The target is an OmpA-like domain-containing protein from Devosia sp. Root635, possibly a single domain of it. The site lay where a strand carrying Thr125 to Gly128 ran alongside a helix carrying Gln104 to Val115. The binder was a 126-residue nanobody, numbered sequentially along its chain rather than by an antibody scheme. All structures and changes in binding described here were computed, not measured.

Target sequence: MSIAGQAQEFSAAQVANFFAGEVGKSRAICVGTDEECADKLAPTPFDMLVTFELNSDELTPEAVSNLTEIAKALADDRLADAKFLVEGHTDALGGDAYNDTLSQRRATRVADFLVANGIAADRLTSFGLGEKDPRTDDPFDPLNRRVEMKLNIQ

Starting nanobody: QVQLVESGGGLVQAGGSLRLSCAASGRTFSIFLMGWFRQAQGKEREFVATIIWYNDITYYTNSVKGRFTISRDDATNTVYLQMNSLKPEDTAIYYCAAAEPGGGIYPDDERSFDYWGQGTQVTVSS

Computed backbone of the complex, before any changes:
Amino acid sequence: MSIAGQAQEFSAAQVANFFAGEVGKSRAICVGTDEECADKLAPTPFDMLVTFELNSDELTPEAVSNLTEIAKALADDRLADAKFLVEGHTDALGGDAYNDTLSQRRATRVADFLVANGIAADRLTSFGLGEKDPRTDDPFDPLNRRVEMKLNIQ
Amino acid sequence: QVQLVESGGGLVQAGGSLRLSCAASGRTFSIFLMGWFRQAQGKEREFVATIIWYNDITYYTNSVKGRFTISRDDATNTVYLQMNSLKPEDTAIYYCAAAEPGGGIYPDDERSFDYWGQGTQVTVSS
Repeated sequence: MSIAGQAQEFSAAQVANFFAGEVGKSRAICVGTDEECADKLAPTPFDMLVTFELNSDELTPEAVSNLTEIAKALADDRLADAKFLVEGHTDALGGDAYNDTLSQRRATRVADFLVANGIAADRLTSFGLGEKDPRTDDPFDPLNRRVEMKLNIQ
Repeated sequence: QVQLVESGGGLVQAGGSLRLSCAASGRTFSIFLMGWFRQAQGKEREFVATIIWYNDITYYTNSVKGRFTISRDDATNTVYLQMNSLKPEDTAIYYCAAAEPGGGIYPDDERSFDYWGQGTQVTVSS
């Protein structure tokens, strides 16, 4: 799935196929140096396309629609033993401590939604990275404001 | 399930440096977050520094930023706290802590941590 721009919607089947591919990657034999293999086998983040009300951890109706599809995907039998990370991110606007807190609350709200929609809580680990892991070279880029999901392979 | 053993504490003069180590053993594959809290006599235990195991992203309490550095060695399941420019107010028992994945993880909140070491004393004389 592409995470360029915000226009793409996804179906439960597409999300399930994406993460089934990640499960297959996590089980692959890698030939190379430790560093080369770490890069090749690193989980690919999935942008959950979750939006919130301004300065809030309240989910928008659009976010609810996207998270409902993700919840359906995580119920796929191919993912039954899989566990996931839910990472909150901000841009560099605002203070570091504020952004850590906001991203944590947003990631927790997303995980809580998925649990309320049938996903076992022990399959999800949610945490906020604040502004510490920008997606673009410009830390102030609004594209850094996101919640991502990754397979938890460790 | 996970055992944590701290070392490296001791007495040092203000302005000096110490390096704390915390070796994890047991079911260490389950560690998501590790780090350090400290408790000065008569005070509540407080967050110092933590590191996320899979991506090395670090968190620091404000009073230690620029002076303390947390790092890890995956080969030995060990986390380190390099403490430079030590001040008397850094005097405390330093506890190693580790958290398993699952649920919401707050890297600065002791309630997120499942395992604790016995602590090592750091004393900074003026």

In the starting model, the binder's Phe32, Ile52 and Tyr54 gathered around target Phe127, while its CDR3 backbone paired with the target strand. Each candidate was made from the running best and compared with it.

Candidate 1 carried G102Q/G103Y in CDR3, where the backbone of Gly102 hydrogen-bonded to target Thr125 and that of Gly103 to Leu124 and Ser126. The pair was predicted to be damaging and was dropped. Gln102 kept the backbone bond, and Tyr103 reached target Ala111, Val115 and Ala121 and hydrogen-bonded to Asp112. Binder Gly104 now bonded to Ser126. These contacts did not explain the setback.

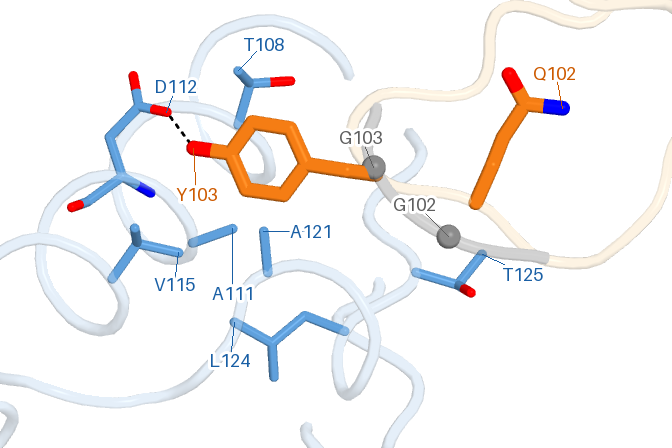
G102Q/G103Y near target Ala111, Asp112, Val115 and Thr125, with old side chains in gray, new ones in orange and target residues in blue. Throughout, dashed lines are the polar contacts of just the one model drawn; the text follows the consensus of the predictions, so the two can differ.

Candidate 2, F29S/G102Q/G103Y, added an edit at CDR1 Phe29, which grazed target Gln154. Predicted to be advantageous, it became the running best. Tyr103 lay against target Ala111, Val115, Ala121 and Leu124, bonding to Asp112 and the helix backbone, a plausible fit for a ring with a polar tip. Only F29S separated this candidate from the previous one, yet Ser29 also merely grazed Gln154, so its effect may have been indirect.

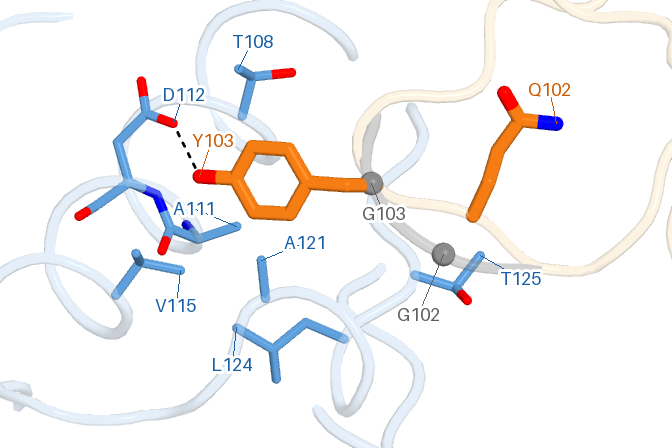
G102Q/G103Y beside target Ala111, Asp112, Val115, Ala121 and Leu124.

Candidate 3 combined F32L/Y54I/I105F. Binder Phe32 had rested on target Thr125 and Phe127, Tyr54 on Leu85 and Phe127 with a hydrogen bond to Glu87, and Ile105 on Thr125 with backbone bonds to Gln104 and Ser126. The set was predicted to be severely damaging. No reliable pose emerged, perhaps because both rings beside Phe127 were removed, although the edits could not be separated.

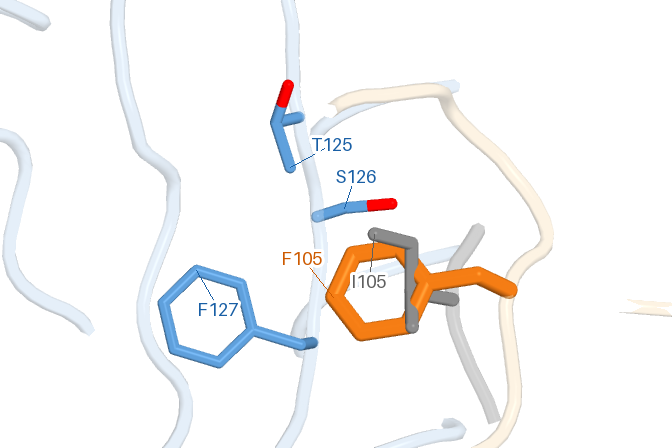
I105F near target Thr125, Ser126 and Phe127, with the variant laid onto the earlier pose.

In candidate 4, G104V/D108G, binder Gly104 had bonded through its backbone to target Ser126, and binder Asp108 had no lasting contact. The prediction was advantageous, and both edits were carried forward. Val104 lightly touched target Gln104, Thr108 and Ser126. Tyr103 gained backbone bonds to Ser126, while Ile105 lost its bond to target Gln104. Valine favors extended backbones and may have steadied the strand pairing, but D108G could also have contributed.

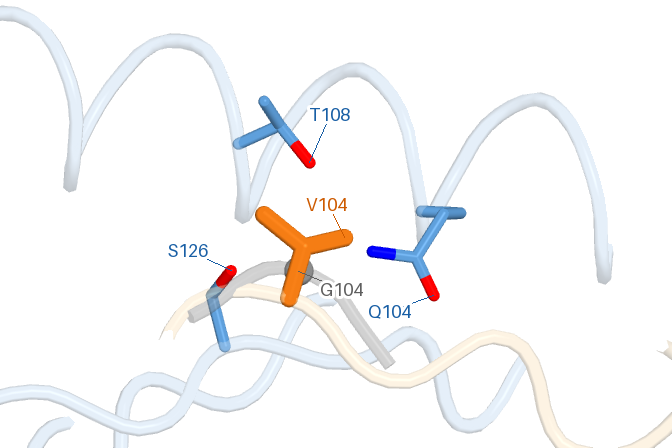
G104V beside target Gln104, Thr108 and Ser126.

Candidate 5 introduced Y54N/I105P/Y106N, altering the ring beside target Leu85 and Phe127, the residue pairing with Ser126, and the tyrosine resting on target Gln104. A heavily damaging effect was predicted, and the binder could not be placed with confidence. Proline lacks an amide hydrogen and may have disrupted the strand pairing, compounding the loss of aromatic packing.

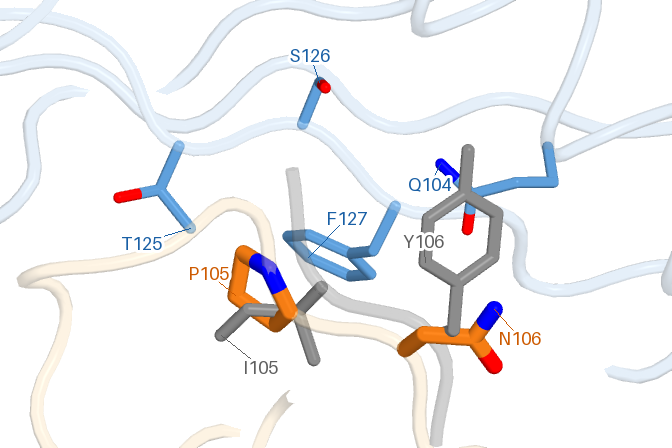
I105P/Y106N near target Gln104, Thr125, Ser126 and Phe127, with the variant laid onto the earlier pose.

Candidate 6, S29N/F32D, changed CDR1, where Ser29 brushed target Gln154 and Phe32 covered Thr125 and Phe127. It was predicted to be strongly damaging. Asn29 stayed peripheral, and Asp32 touched Phe127 but not Thr125. New packing by binder Tyr54, Val104 and Ile105 did not compensate, possibly because a carboxylate is costly to bury against an aromatic ring.

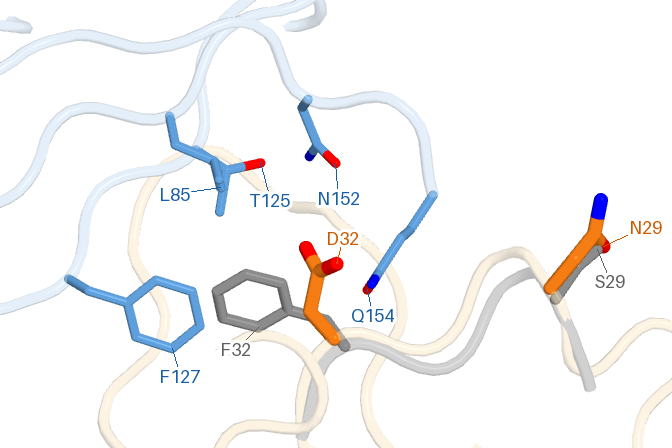
S29N/F32D near target Leu85, Thr125, Phe127 and Gln154.

For candidate 7, the edits were S30F/Y103F. Binder Ser30 skimmed target Gln154, and Tyr103 bonded to Asp112 and the backbone of Ala111 and Asp112. The computed effect was markedly damaging. Phe30 remained marginal, while Phe103 kept its nonpolar packing and strand pairing but lost the bonds to the helix. The missing hydroxyl was the likelier cause, though it was not tested alone.

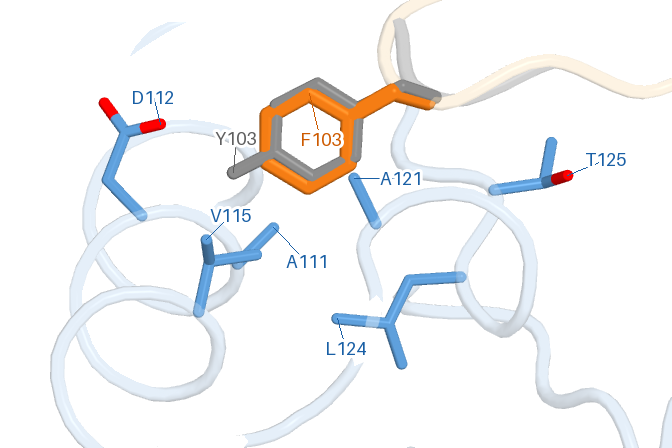
Y103F beside target Ala111, Asp112, Val115 and Leu124.

Candidate 8, Y59H/Y103F, paired the same edit with one at CDR2 Tyr59, which lay against target Asp100 and Lys132 and bonded to the Gly128 backbone. This was predicted to be very damaging, and no dependable pose was found. The shorter histidine may have failed to reach Gly128, weakening a second polar anchor.

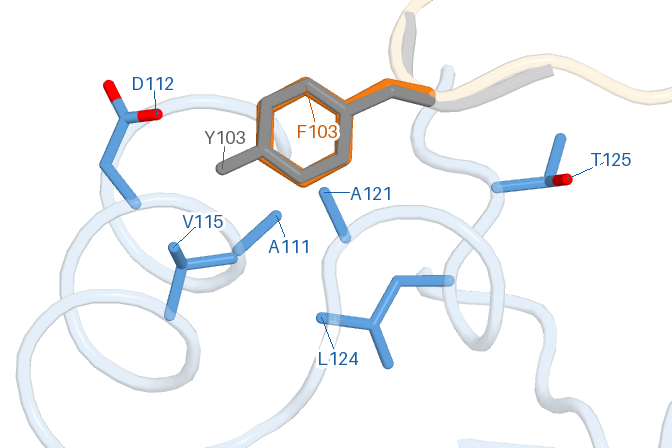
Y103F near target Ala111, Asp112, Val115 and Ala121.

Y54N/V104K made up candidate 9. Binder Tyr54 had engaged target Leu85, Glu87 and Phe127, whereas Val104 only brushed the helix and Ser126. The model rated the pair as damaging. Lys104 packed against target Thr108 and formed a salt bridge with Asp112, but Asn54 made no stable contact. The new charge pair apparently could not repay the lost ring.

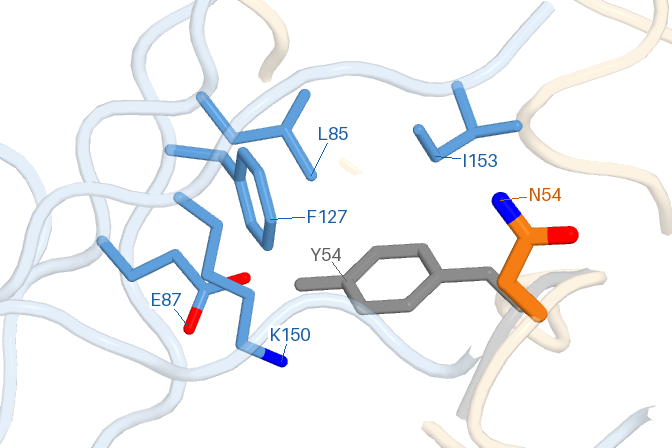
Y54N near target Leu85, Glu87 and Phe127.

Candidate 10 tested F32V/Y106F, replacing the binder's ring on target Thr125 and Phe127 and its tyrosine on target Gln104. It was predicted to be damaging. Phe106 preserved the Gln104 contact, but Val32 reached only Phe127, and added packing by binder Val104 and Ile105 did not make up the difference. Valine was probably too small to span the strand surface.

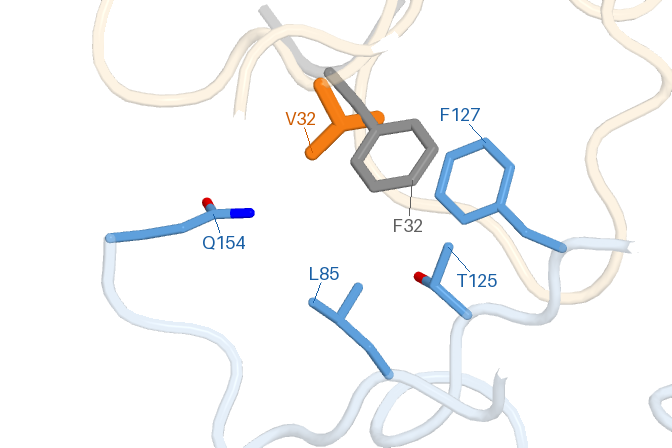
F32V near target Leu85, Thr125 and Phe127.

Candidate 11 carried I31R/P101T/V104L. Binder Ile31 had no persistent contact, Pro101 grazed target Thr125, Asn152 and Gln154, and Val104 sat loosely by Thr108. The outcome was predicted to be severely damaging. The binder adopted a different pose, with Arg31 on target Val31, Leu104 among Lys25, Cys30, Lys40 and Leu41, and Thr101 free. Losing the proline may have loosened CDR3, but no single edit could be blamed.

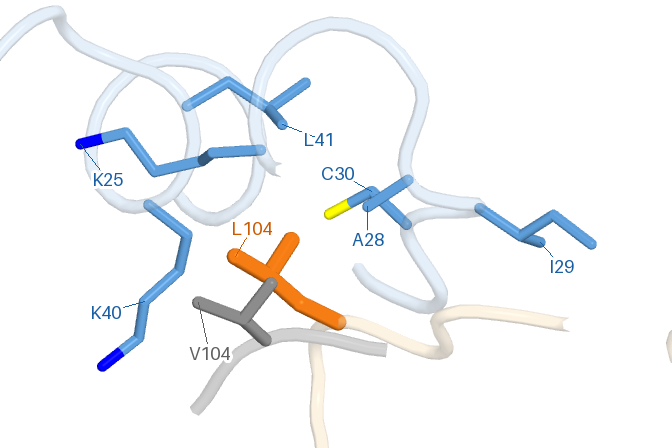
V104L near target Lys25, Cys30, Lys40 and Leu41, with the old binder laid onto the new pose.

In candidate 12, Y103F/V104F, the edits fell on the tyrosine bonded to target Asp112 and the neighboring valine near Thr108. Together they were strongly damaging in the prediction. Phe104 settled on Thr108, while Phe103 again lacked the bonds to Ala111 and Asp112. The recurring loss supported a role for the hydroxyl.

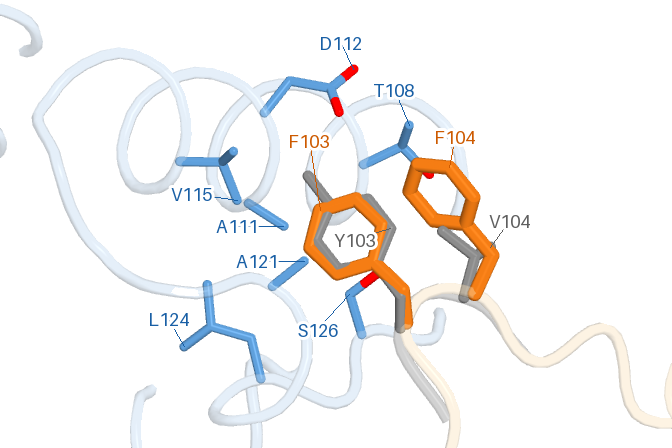
Y103F/V104F beside target Thr108, Ala111, Asp112 and Ser126.

Candidate 13, F32W/Y59R/P101N, changed the binder's contacts with target Phe127, with Gly128 and Lys132, and with Thr125, respectively. A large damaging effect was predicted, with no trustworthy pose. Tryptophan may have crowded Phe127, or arginine may have been repelled by Lys132, but neither explanation could be checked.

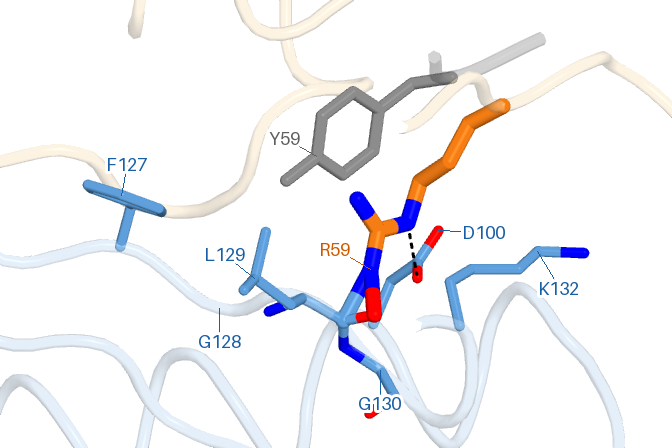
Y59R near target Asp100, Gly128 and Lys132.

Candidate 14 brought Y54W/Y106H to the binder tyrosines facing target Glu87 and Gln104. It was predicted to be highly damaging. The complex had no convincing pose although both positions remained aromatic, suggesting that the size or hydroxyl of Tyr54 mattered, or that histidine fitted poorly at 106.

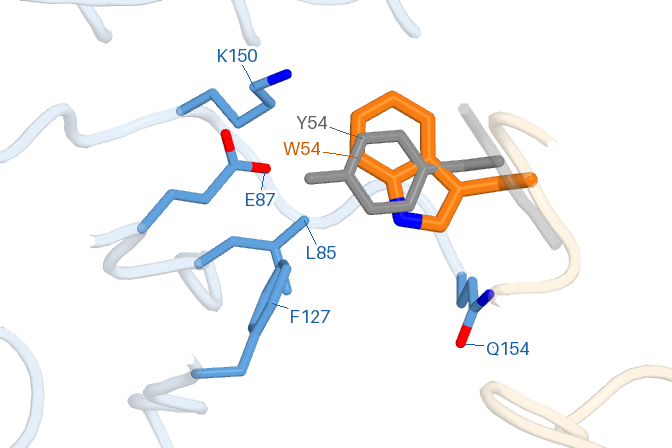
Y54W near target Leu85, Glu87, Phe127 and Lys150.

Candidate 15 combined I31R/Y106R, at an isoleucine without regular target contact and the tyrosine lying on target Gln104. The pair was predicted to be advantageous and entered the running best. Arg106 kept that packing, Arg31 stayed unengaged, and binder Val104 now packed against Thr108. Added positive charge may have suited a site bearing Asp96, Asp100 and Asp112, although no new salt bridge appeared and neither edit was isolated.

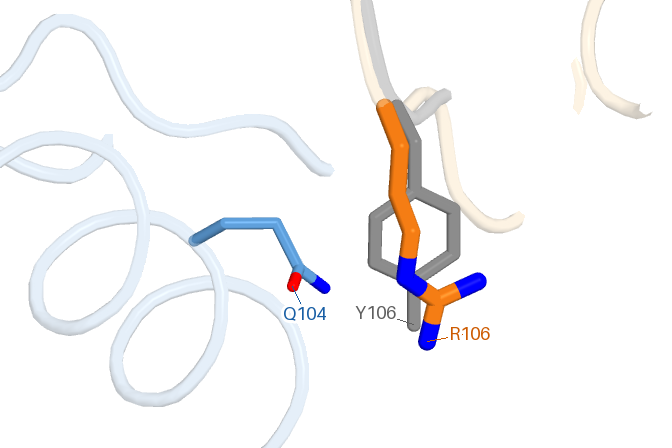
Y106R beside target Gln104.

Candidate 16 was S29F/V104I, with binder Ser29 at the fringe near target Gln154 and Val104 against Thr108. The predicted result was damaging. Ile104 kept the Thr108 contact, and Phe29 found no steady partner. This agreed with the earlier preference for serine at 29, though isoleucine could have shared the cost.

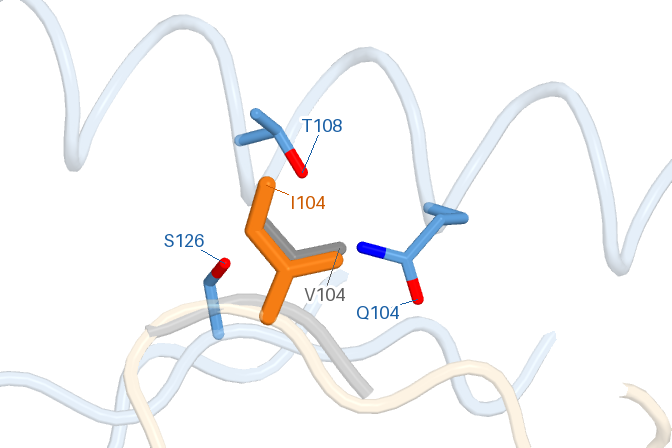
V104I beside target Gln104, Thr108 and Ser126.

Candidate 17, Q102G/V104I, edited the binder residues that bonded to target Thr125 and packed against Thr108. It too was predicted to be damaging. Both contacts survived, leaving the result unexplained, although glycine may have made the loop more flexible or isoleucine may have fitted less well.

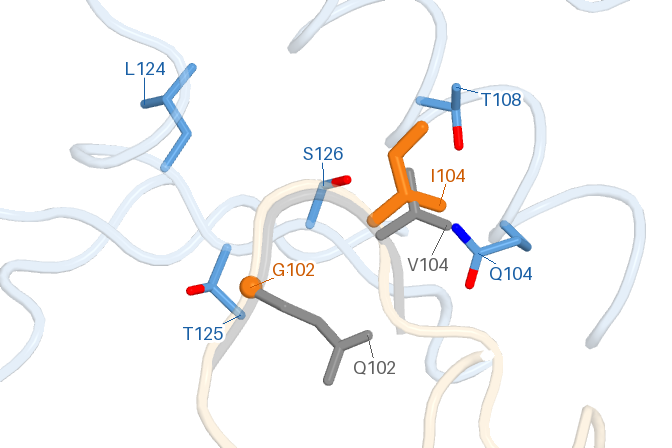
Q102G/V104I near target Thr108, Thr125 and Ser126.

The best design overall was candidate 15, which carried F29S/I31R/G102Q/G103Y/G104V/Y106R/D108G. It had a confidently modelled interface and was predicted to bind far better than the starting nanobody.

Final nanobody: QVQLVESGGGLVQAGGSLRLSCAASGRTSSRFLMGWFRQAQGKEREFVATIIWYNDITYYTNSVKGRFTISRDDATNTVYLQMNSLKPEDTAIYYCAAAEPQYVIRPGDERSFDYWGQGTQVTVSS

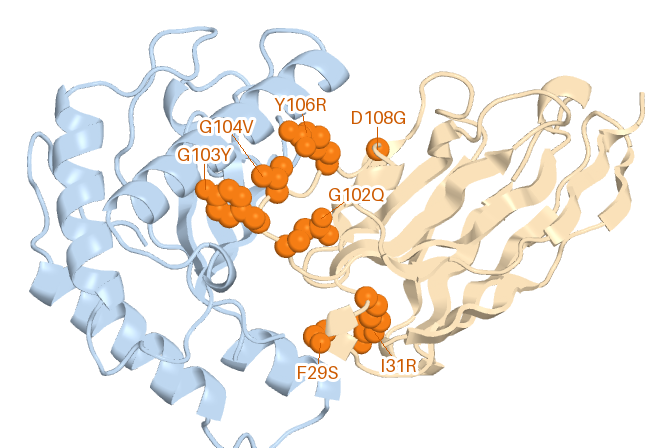
The final complex, with the target in pale blue, the binder in pale orange and side chains differing from the start as orange spheres.

The predictions favored a binder that covered target Phe127 with Phe32, Ile52 and Tyr54, the last also bonding to Glu87. Binder Tyr59 anchored at target Gly128, Ile57 lay against Leu129 and Lys132, and Lys65 paired with Asp96. In CDR3, they favored backbone bonds to target Thr125 and Ser126, with tyrosine at 103 to occupy the patch around Val115 and bond to Asp112. Compact valine at 104 suited target Thr108, and arginine at 106 suited target Gln104. Serine was preferred at the peripheral position 29.

Candidates fared worse when they replaced Phe32, Tyr54, Tyr59, Pro101 or Ile105, removed the hydroxyl of Tyr103, or enlarged Val104. Because those edits always came with others, they marked changes to avoid without establishing the cost of each.